# Side-chain swaps in a nanobody against a Trm112 family protein

The target is a bacterial Trm112 family protein: MHTKDLFYASLICPITRMPLKLMSQDQVQAINDKINHRAIVTLQKQTVTEIFTNGLTTEDGRYFYRIDDDIPILLPDEAMMES

The starting nanobody, numbered sequentially along its chain: QVQLVESGGGSVQAGGSLRLSCAASGNIFDINTMGWFRQAPGKEREGVAALNVEIGRTYYADSVKGRFTVSLDNAKNTVYLQMNSLKPEDTALYYCAAMTLKPDPVTGRLRVTFYWGQGTQVTVSA

Co-folded model of the target and the binder:
Amino acid sequence: MHTKDLFYASLICPITRMPLKLMSQDQVQAINDKINHRAIVTLQKQTVTEIFTNGLTTEDGRYFYRIDDDIPILLPDEAMMES
Amino acid sequence: QVQLVESGGGSVQAGGSLRLSCAASGNIFDINTMGWFRQAPGKEREGVAALNVEIGRTYYADSVKGRFTVSLDNAKNTVYLQMNSLKPEDTALYYCAAMTLKPDPVTGRLRVTFYWGQGTQVTVSA
């Protein structure tokens, strides 16, 4: 947990309008393992092939958004989900 | 660019109250979140309270929940921190912060930028 986490917690899922939270490294690793097994897709049903290091998830864990170079990727079409 | 100007700091006895203000100016339409950080001598800066400006939802550090309230006056582009039941451990330099989100015009992805005020001192004596 770092200085900016409270502000990142204020981000809102563009699909559900549900609050987001920062993923733990264990959560990131679990999703990356599923990415490596082609078990993660975008909302447009495209298979996600690139792993990530930091991300945000909804409280119910249905949607995931990568943070690339401290930039949250909050586009509905790039939302990730378990297939 | 966003400019932030804090006011309202000062000295108070434990159990007292203070209200901090932070006025935002510049490219304020890109602001997603406004709020407050604090830094005590010898400690790392920590988030205190945040407010999402679109939906009005508020977020607090556990150490201040129930005692501090963040609010926004949209007409003045000003965020407030009402601090009640103050304790000596609340003594710190308090910074207003704004987090902006701006779409990259080429890629459409969001850029996140933090802007900081100069800080205002809060001192709580036993």
């Amino acid at each position: 947990m770092h200085t900016k986490d409270l502000f990142y917690a204020s981000l809102i899922c563009p699909i559900t309008r549900m609050p987001l939270k920062l993923m733990s490294q264990d959560q990131v690793q679990a999703i990356n393992d599923k990415i490596n097994h082609r078990a993660i897709v975008t909302l447009q049903k495209q298979t996600v092939t690139e792993i990530f290091t930091n991300g945000l998830t909804t409280e119910d864990g249905r949607y995931f958004y990568r943070i690339d170079d401290d930039i949250p990727i909050l586009l509905p079409d790039e939302a990730m989900m378990e297939s | 660019q966003v400019q932030l100007v804090e006011s309202g700091g000062g000295s108070v006895q434990a159990g007292g109250s203070l209200r901090l203000s932070c006025a935002a100016s510049g490219n304020i339409f890109d602001i997603n979140t406004m709020g407050w950080f604090r830094q005590a001598p010898g400690k790392e800066r920590e988030g205190v309270a945040a407010l999402n400006v679109e939906i009005g939802r508020t977020y607090y550090a556990d150490s201040v929940k129930g005692r501090f309230t963040v609010s926004l006056d949209n007409a003045k582009n000003t965020v407030y921190l009402q601090m009640n039941s103050l304790k000596p451990e609340d003594t710190a330099l308090y910074y207003c912060a704004a987090m902006t989100l701006k779409p990259d015009p080429v890629t459409g992805r969001l850029r996140v930028t933090f802007y900081w005020g100069q800080g205002t001192q809060v001192t709580v004596s036993a």

All structures and binding effects here are computed predictions, not experimental measurements.

## 1. What do p.Tyr59Val and p.Leu101Tyr do to the starting design?

Prediction: The modelled interaction gets stronger, and this mutant becomes the current lead. In the binder's CDR2, the smaller Val59 still covers target residues Leu6, Ala9 and Ser10. In CDR3, Leu101 touched target Leu11, whereas Tyr101 lies against Pro72 and Leu74 and hydrogen-bonds to their backbone.

Elsewhere, binder Arg57 gains a hydrogen bond to the target's Leu20 backbone, while binder Arg109 loses its salt bridge to Glu78. Tyrosine's reach and hydroxyl plausibly suit the target loop, though the paired swaps share the credit.

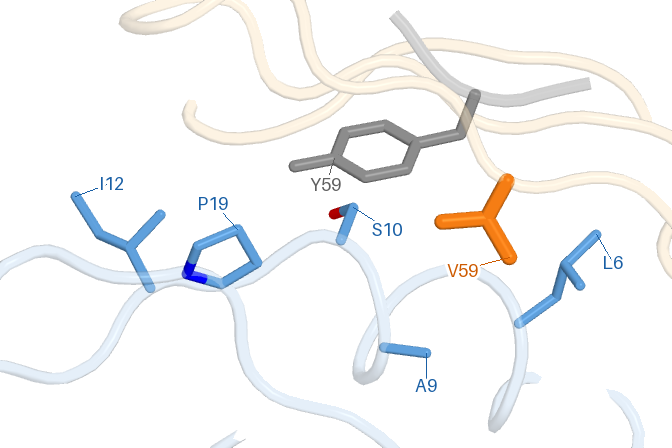
The p.Tyr59Val swap near target Leu6, Ala9 and Ser10, with the old side chain gray, the new one orange and target residues blue. Only one of the repeated predictions is pictured each time, with dashes for its possible hydrogen bonds; the text counts only contacts that most of the models share.

## 2. How does p.Ala97Val fare at the base of CDR3?

Prediction: The swap is tolerated, with no clear gain, so the lead stays. Alanine and valine both touch target Phe7. There seems to be room for a slightly larger nonpolar group here, but little reward for supplying one.

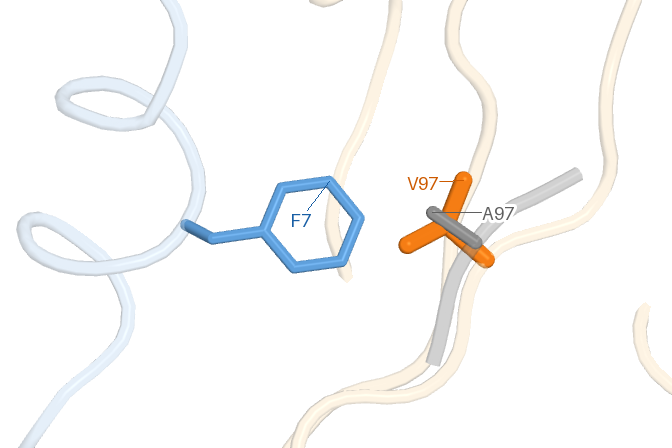
The p.Ala97Val swap beside target Phe7.

## 3. What comes of pairing p.Glu54Asp with p.Leu110Tyr?

Prediction: This mutant is expected to be a weaker binder and is set aside. Glu54 in CDR2 formed a salt bridge with target Arg17. Aspartate keeps the charge but is one carbon shorter, and it makes no steady contact. In CDR3, Leu110 touched target Ile73 and Leu75, while Tyr110 keeps only Leu75. Either loss could contribute.

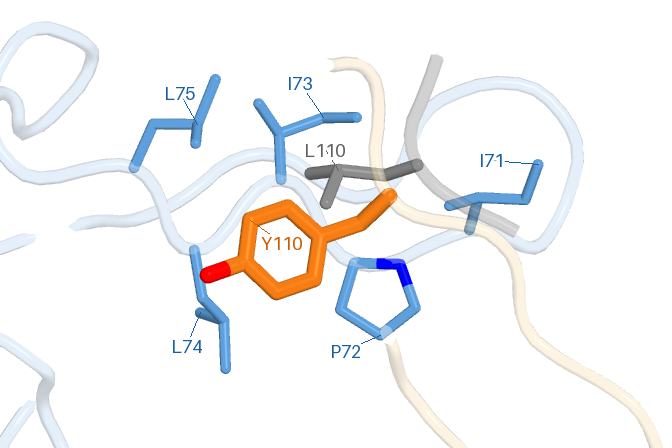
The p.Leu110Tyr swap beside the target stretch from Ile71 to Leu75.

## 4. What does a hydroxyl do in p.Phe114Tyr?

Prediction: The modelled interaction gets weaker, so Phe114 stays. This CDR3 ring rests against target Lys4, Phe7 and Tyr8. Tyrosine keeps Lys4 and Phe7 but loses Tyr8, as does the binder's Met99. The hydroxyl may fit poorly in this largely nonpolar cluster, nudging the surrounding side chains apart.

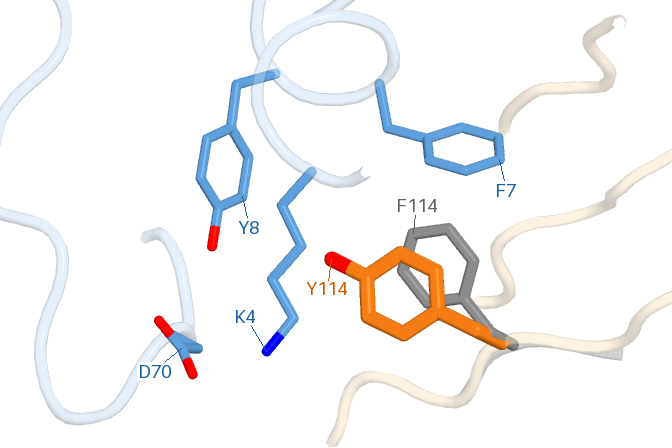
The p.Phe114Tyr swap among target Lys4, Phe7, Tyr8 and Asp70.

## 5. And p.Phe114Leu at the same position?

Prediction: The swap is severely damaging in the model and is dropped. Leucine reaches only target Phe7, giving up the contacts phenylalanine made with Lys4 and Tyr8. Hydrophobicity alone appears insufficient, and a broad, flat ring is probably needed to span this patch.

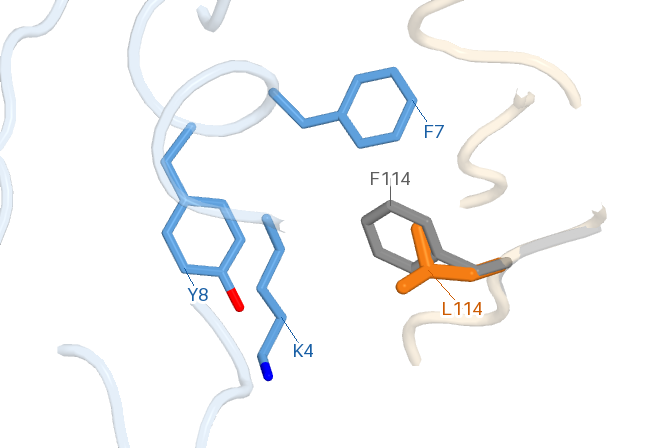
The p.Phe114Leu swap with target Lys4, Phe7 and Tyr8.

## 6. How does CDR2 respond to p.Asn52Asp and p.Ile55Val?

Prediction: The mutant is far less likely to bind, by the model, and the lead is unchanged. Binder Asn52 touched target Ser10 and hydrogen-bonded to its backbone, while Ile55 leaned on target Ile12. Neither replacement holds a steady contact.

Aspartate lacks asparagine's hydrogen-bond donor, and valine has less reach than isoleucine. Both are plausible causes, and this mutant cannot separate them.

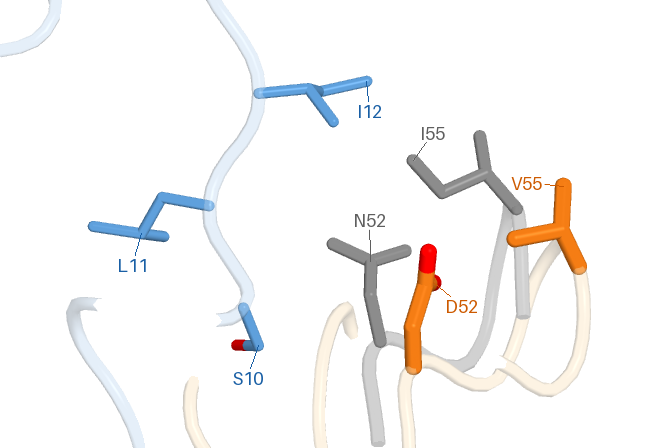
The p.Asn52Asp and p.Ile55Val swaps near target Ser10, Leu11 and Ile12.

## 7. What follows from p.Met34Ser with p.Tyr101Thr?

Prediction: This pair is predicted to bind much worse and is not kept. Position 34 in CDR1 only grazes target Phe7, as methionine or serine. Thr101 loses tyrosine's packing and backbone hydrogen bonds at target Pro72 and Leu74, and binder Leu110 also loses its hold on Ile73 and Leu75.

Threonine's hydroxyl probably sits on too short a side chain to reach. Replacing Met34, which usually faces a nanobody's core, could also disturb the fold.

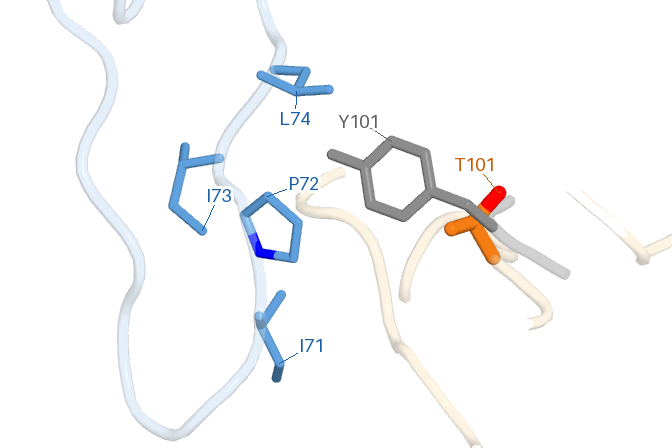
The p.Tyr101Thr swap near target Ile71, Pro72, Ile73 and Leu74.

## 8. What does a positive charge do in p.Phe114Lys?

Prediction: The mutant is expected to bind worse, so phenylalanine remains. Lysine makes no steady contact where the ring met target Lys4, Phe7 and Tyr8, and binder Met99 loses Leu11. A flexible, charged chain seems a poor match for this aromatic patch. The contacts do not explain why leucine fares worse still.

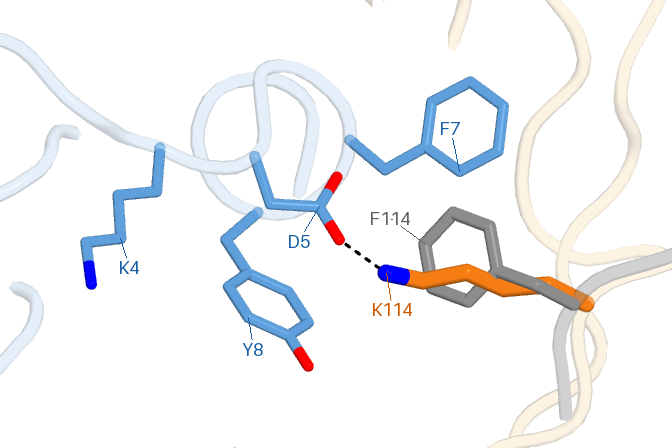
The p.Phe114Lys swap near target Lys4, Asp5, Phe7 and Tyr8.

## 9. How does p.Leu110Met compare with the current lead?

Prediction: Modelled binding is about the same, and the swap is not adopted. Methionine keeps leucine's contact with target Leu75 but loses Ile73. That contact may therefore be dispensable when the side chain stays nonpolar and flexible.

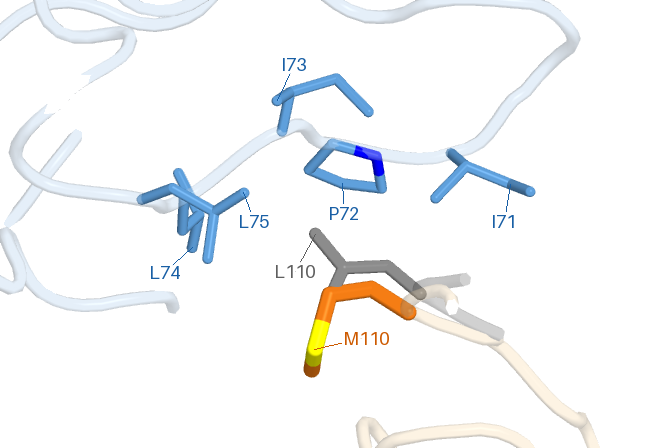
The p.Leu110Met swap alongside target residues Ile71 to Leu75.

## 10. What is the effect of p.Ala50Trp in CDR2?

Prediction: The mutant is expected to be a far weaker binder and is discarded. Ala50 sits directly against target Phe7. With tryptophan there, the model cannot place the nanobody reliably, so no new contacts can be read. The likeliest explanation is that the large ring crowds the space the target helix needs.

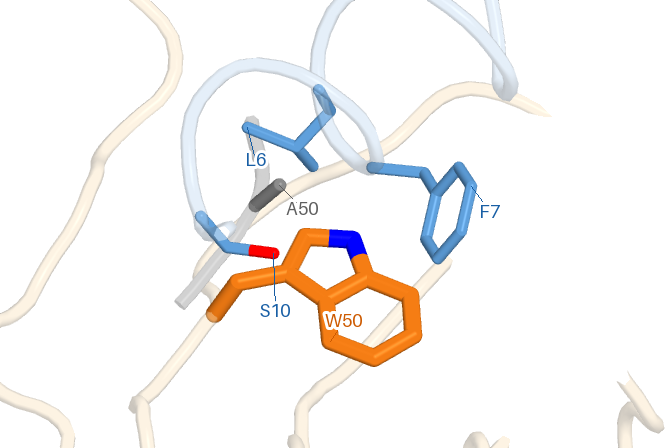
The p.Ala50Trp swap with target Leu6, Phe7 and Ser10.

## 11. How does a polar group fare in p.Leu110Asn?

Prediction: The modelled interaction weakens, and the lead holds. Leucine nestled against target Ile73 and Leu75, but asparagine only skims the stretch from Ile71 to Leu75. Binder Tyr101 also loses its packing and hydrogen bond at Pro72. An amide probably suits this greasy loop poorly, and the disturbance appears to spread within CDR3.

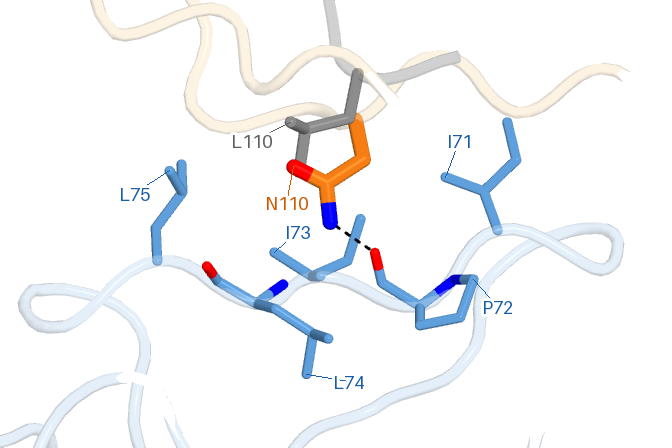
The p.Leu110Asn swap facing target residues Ile71 to Leu75.

## 12. What does p.Thr113Tyr change in CDR3?

Prediction: The swap is advantageous in the model, and this mutant becomes the current lead. Neither threonine nor tyrosine makes steady contact with the target, so the contacts do not explain the gain. An effect on the shape of CDR3 is possible, but that is conjecture.

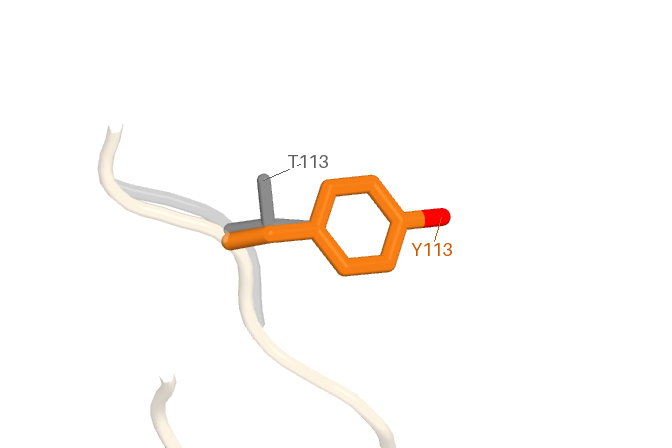
The p.Thr113Tyr swap, with no target residue close enough to be drawn.

## 13. What happens when p.Arg57Ala joins p.Tyr101Asp?

Prediction: The mutant is much less likely to bind, by the model, and is dropped. In the lead, binder Arg57 hydrogen-bonds to the backbone of target Ala9 and Leu20 and touches Ser10 and Pro19. Tyr101 grips Pro72 and Leu74.

With both replaced, no trustworthy binding arrangement emerges. Alanine cannot supply arginine's hydrogen bonds, and aspartate brings a charge to a nonpolar loop. Either could be responsible, or both.

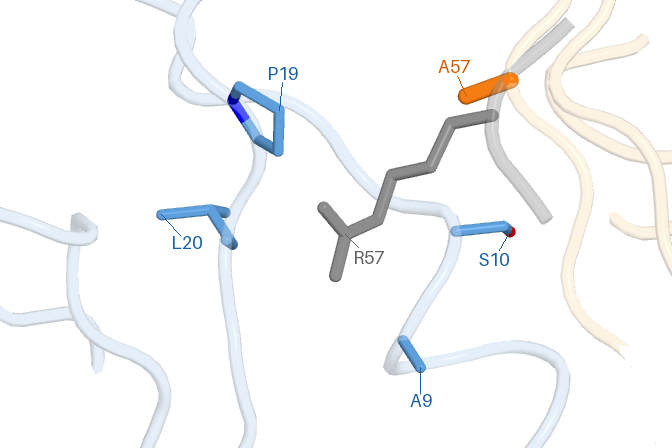
The p.Arg57Ala swap near target Ala9, Ser10, Pro19 and Leu20.

## 14. Where do p.Val59Thr and p.Leu110Met take the design?

Prediction: The pair is predicted to bind worse, and neither swap is kept. Val59 covered target Leu6, Ala9 and Ser10. Threonine hydrogen-bonds to the Leu6 backbone but packs only against Ala9. Met110 again keeps Leu75 and loses Ile73.

Methionine alone made little difference on the previous lead, so suspicion falls on Thr59. Its new hydrogen bond may not repay the lost nonpolar contact.

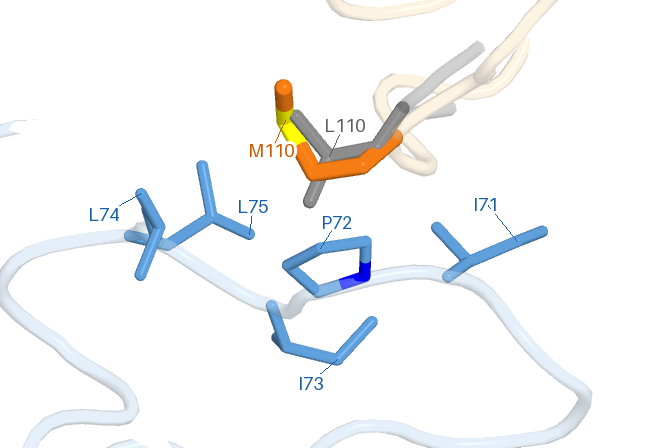
The p.Leu110Met swap next to target residues Ile71 to Leu75.

## 15. What does p.Ile28Thr do in CDR1?

Prediction: The swap is tolerated, leaving modelled binding essentially level, and the lead stays. Neither side chain steadily touches the target, which may be why the change in polarity matters so little.

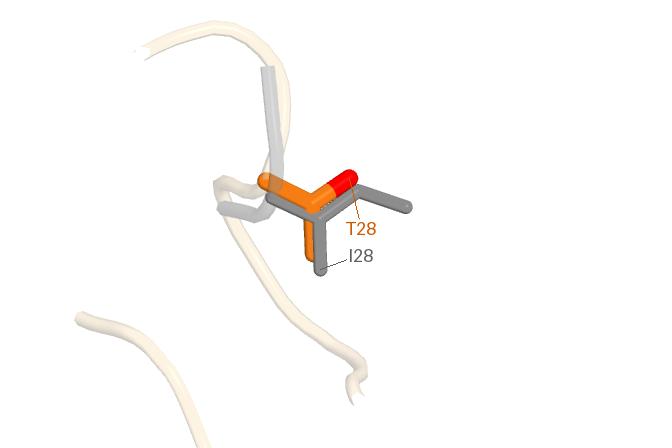
The p.Ile28Thr swap, with no target residue near enough to show.

## 16. How does CDR3 respond to p.Leu110Pro?

Prediction: This mutant is expected to be a stronger binder and takes over as the current lead. Like leucine, proline contacts target Ile73 and Leu75. In addition, binder Tyr101 now reaches target Leu11, and Arg109 regains its salt bridge with Glu78.

Proline keeps a nonpolar surface while restricting the backbone, so it may hold CDR3 in a shape that suits its neighbors.

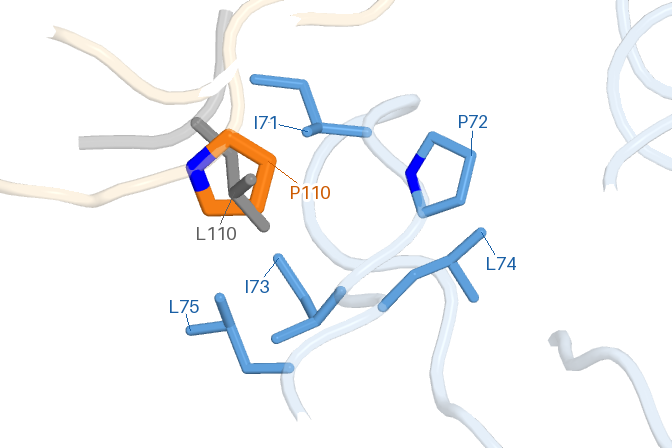
The p.Leu110Pro swap against target residues Ile71 to Leu75.

## 17. What about p.Asn52Asp together with p.Gly108Asn?

Prediction: The modelled interaction gets much weaker, so both swaps are dropped. Asp52 loses asparagine's hydrogen bond to the target's Ser10 backbone and only brushes that residue. In CDR3, Gly108 grazed target Leu75, while Asn108 makes no steady contact. Binder Val112 also loses target Tyr8.

Both mutants carrying Asp52 fare very poorly, which suggests that asparagine's donor matters. It is never swapped alone, however, and replacing glycine could also strain the loop.

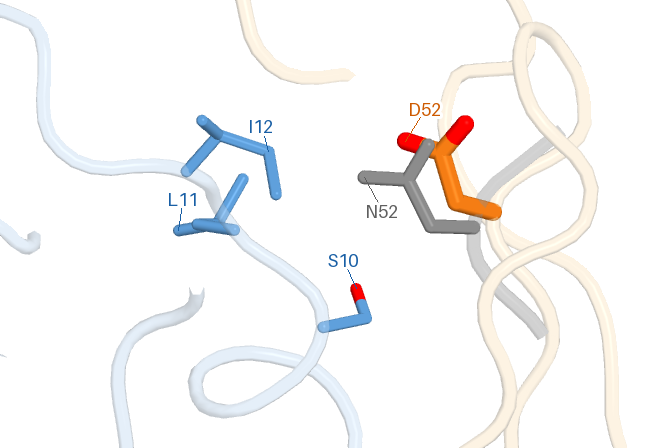
The p.Asn52Asp swap beside target Ser10, Leu11 and Ile12.

## The best design and what this target wants

Mutant 16 is the best overall, carrying p.Tyr59Val, p.Leu101Tyr, p.Leu110Pro and p.Thr113Tyr. It is predicted to bind far better than the starting nanobody, and its interface is modelled with confidence.

Its sequence is: QVQLVESGGGSVQAGGSLRLSCAASGNIFDINTMGWFRQAPGKEREGVAALNVEIGRTVYADSVKGRFTVSLDNAKNTVYLQMNSLKPEDTALYYCAAMTYKPDPVTGRPRVYFYWGQGTQVTVSA

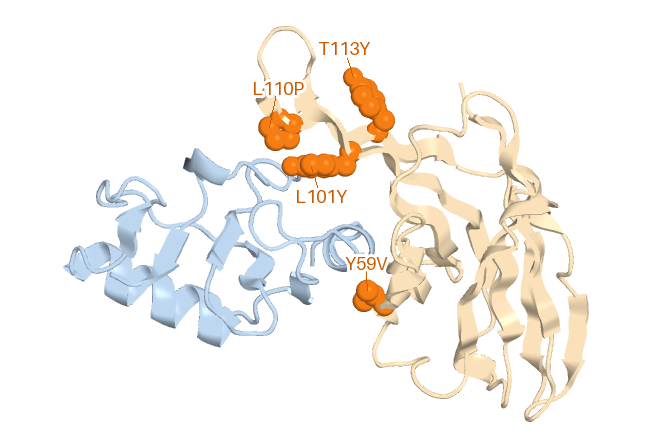
The final complex, with the target pale blue, the binder pale orange and side chains that differ from the start as orange spheres.

The predictions favor a close nonpolar fit around the target helix from Leu6 to Ser10. Binder Thr33, Phe37, Ala50, Ala97, Met99 and Phe114 surround target Phe7. Position 114 does best as phenylalanine, position 50 appears to need a small side chain, and position 97 accepts alanine or valine. Valine suits position 59, against the same helix.

In CDR2, the predictions favor keeping the hydrogen-bond donors Asn52 and Arg57 near the target backbone, Glu54 within reach of Arg17, and Ile55 against Ile12. Along the target loop from Ile71 to Leu75, they favor tyrosine at binder position 101 and a nonpolar residue at 110, with proline the best of those tried. Tyr113 is also favored, without a visible contact to explain it.

The clearest things to avoid, by the model, are tryptophan at 50, asparagine at 110, and tyrosine, leucine or lysine at 114. The evidence against aspartate at 52, threonine at 59, and shorter side chains at 54, 55, 57 and 101 is less direct, because it comes from paired swaps.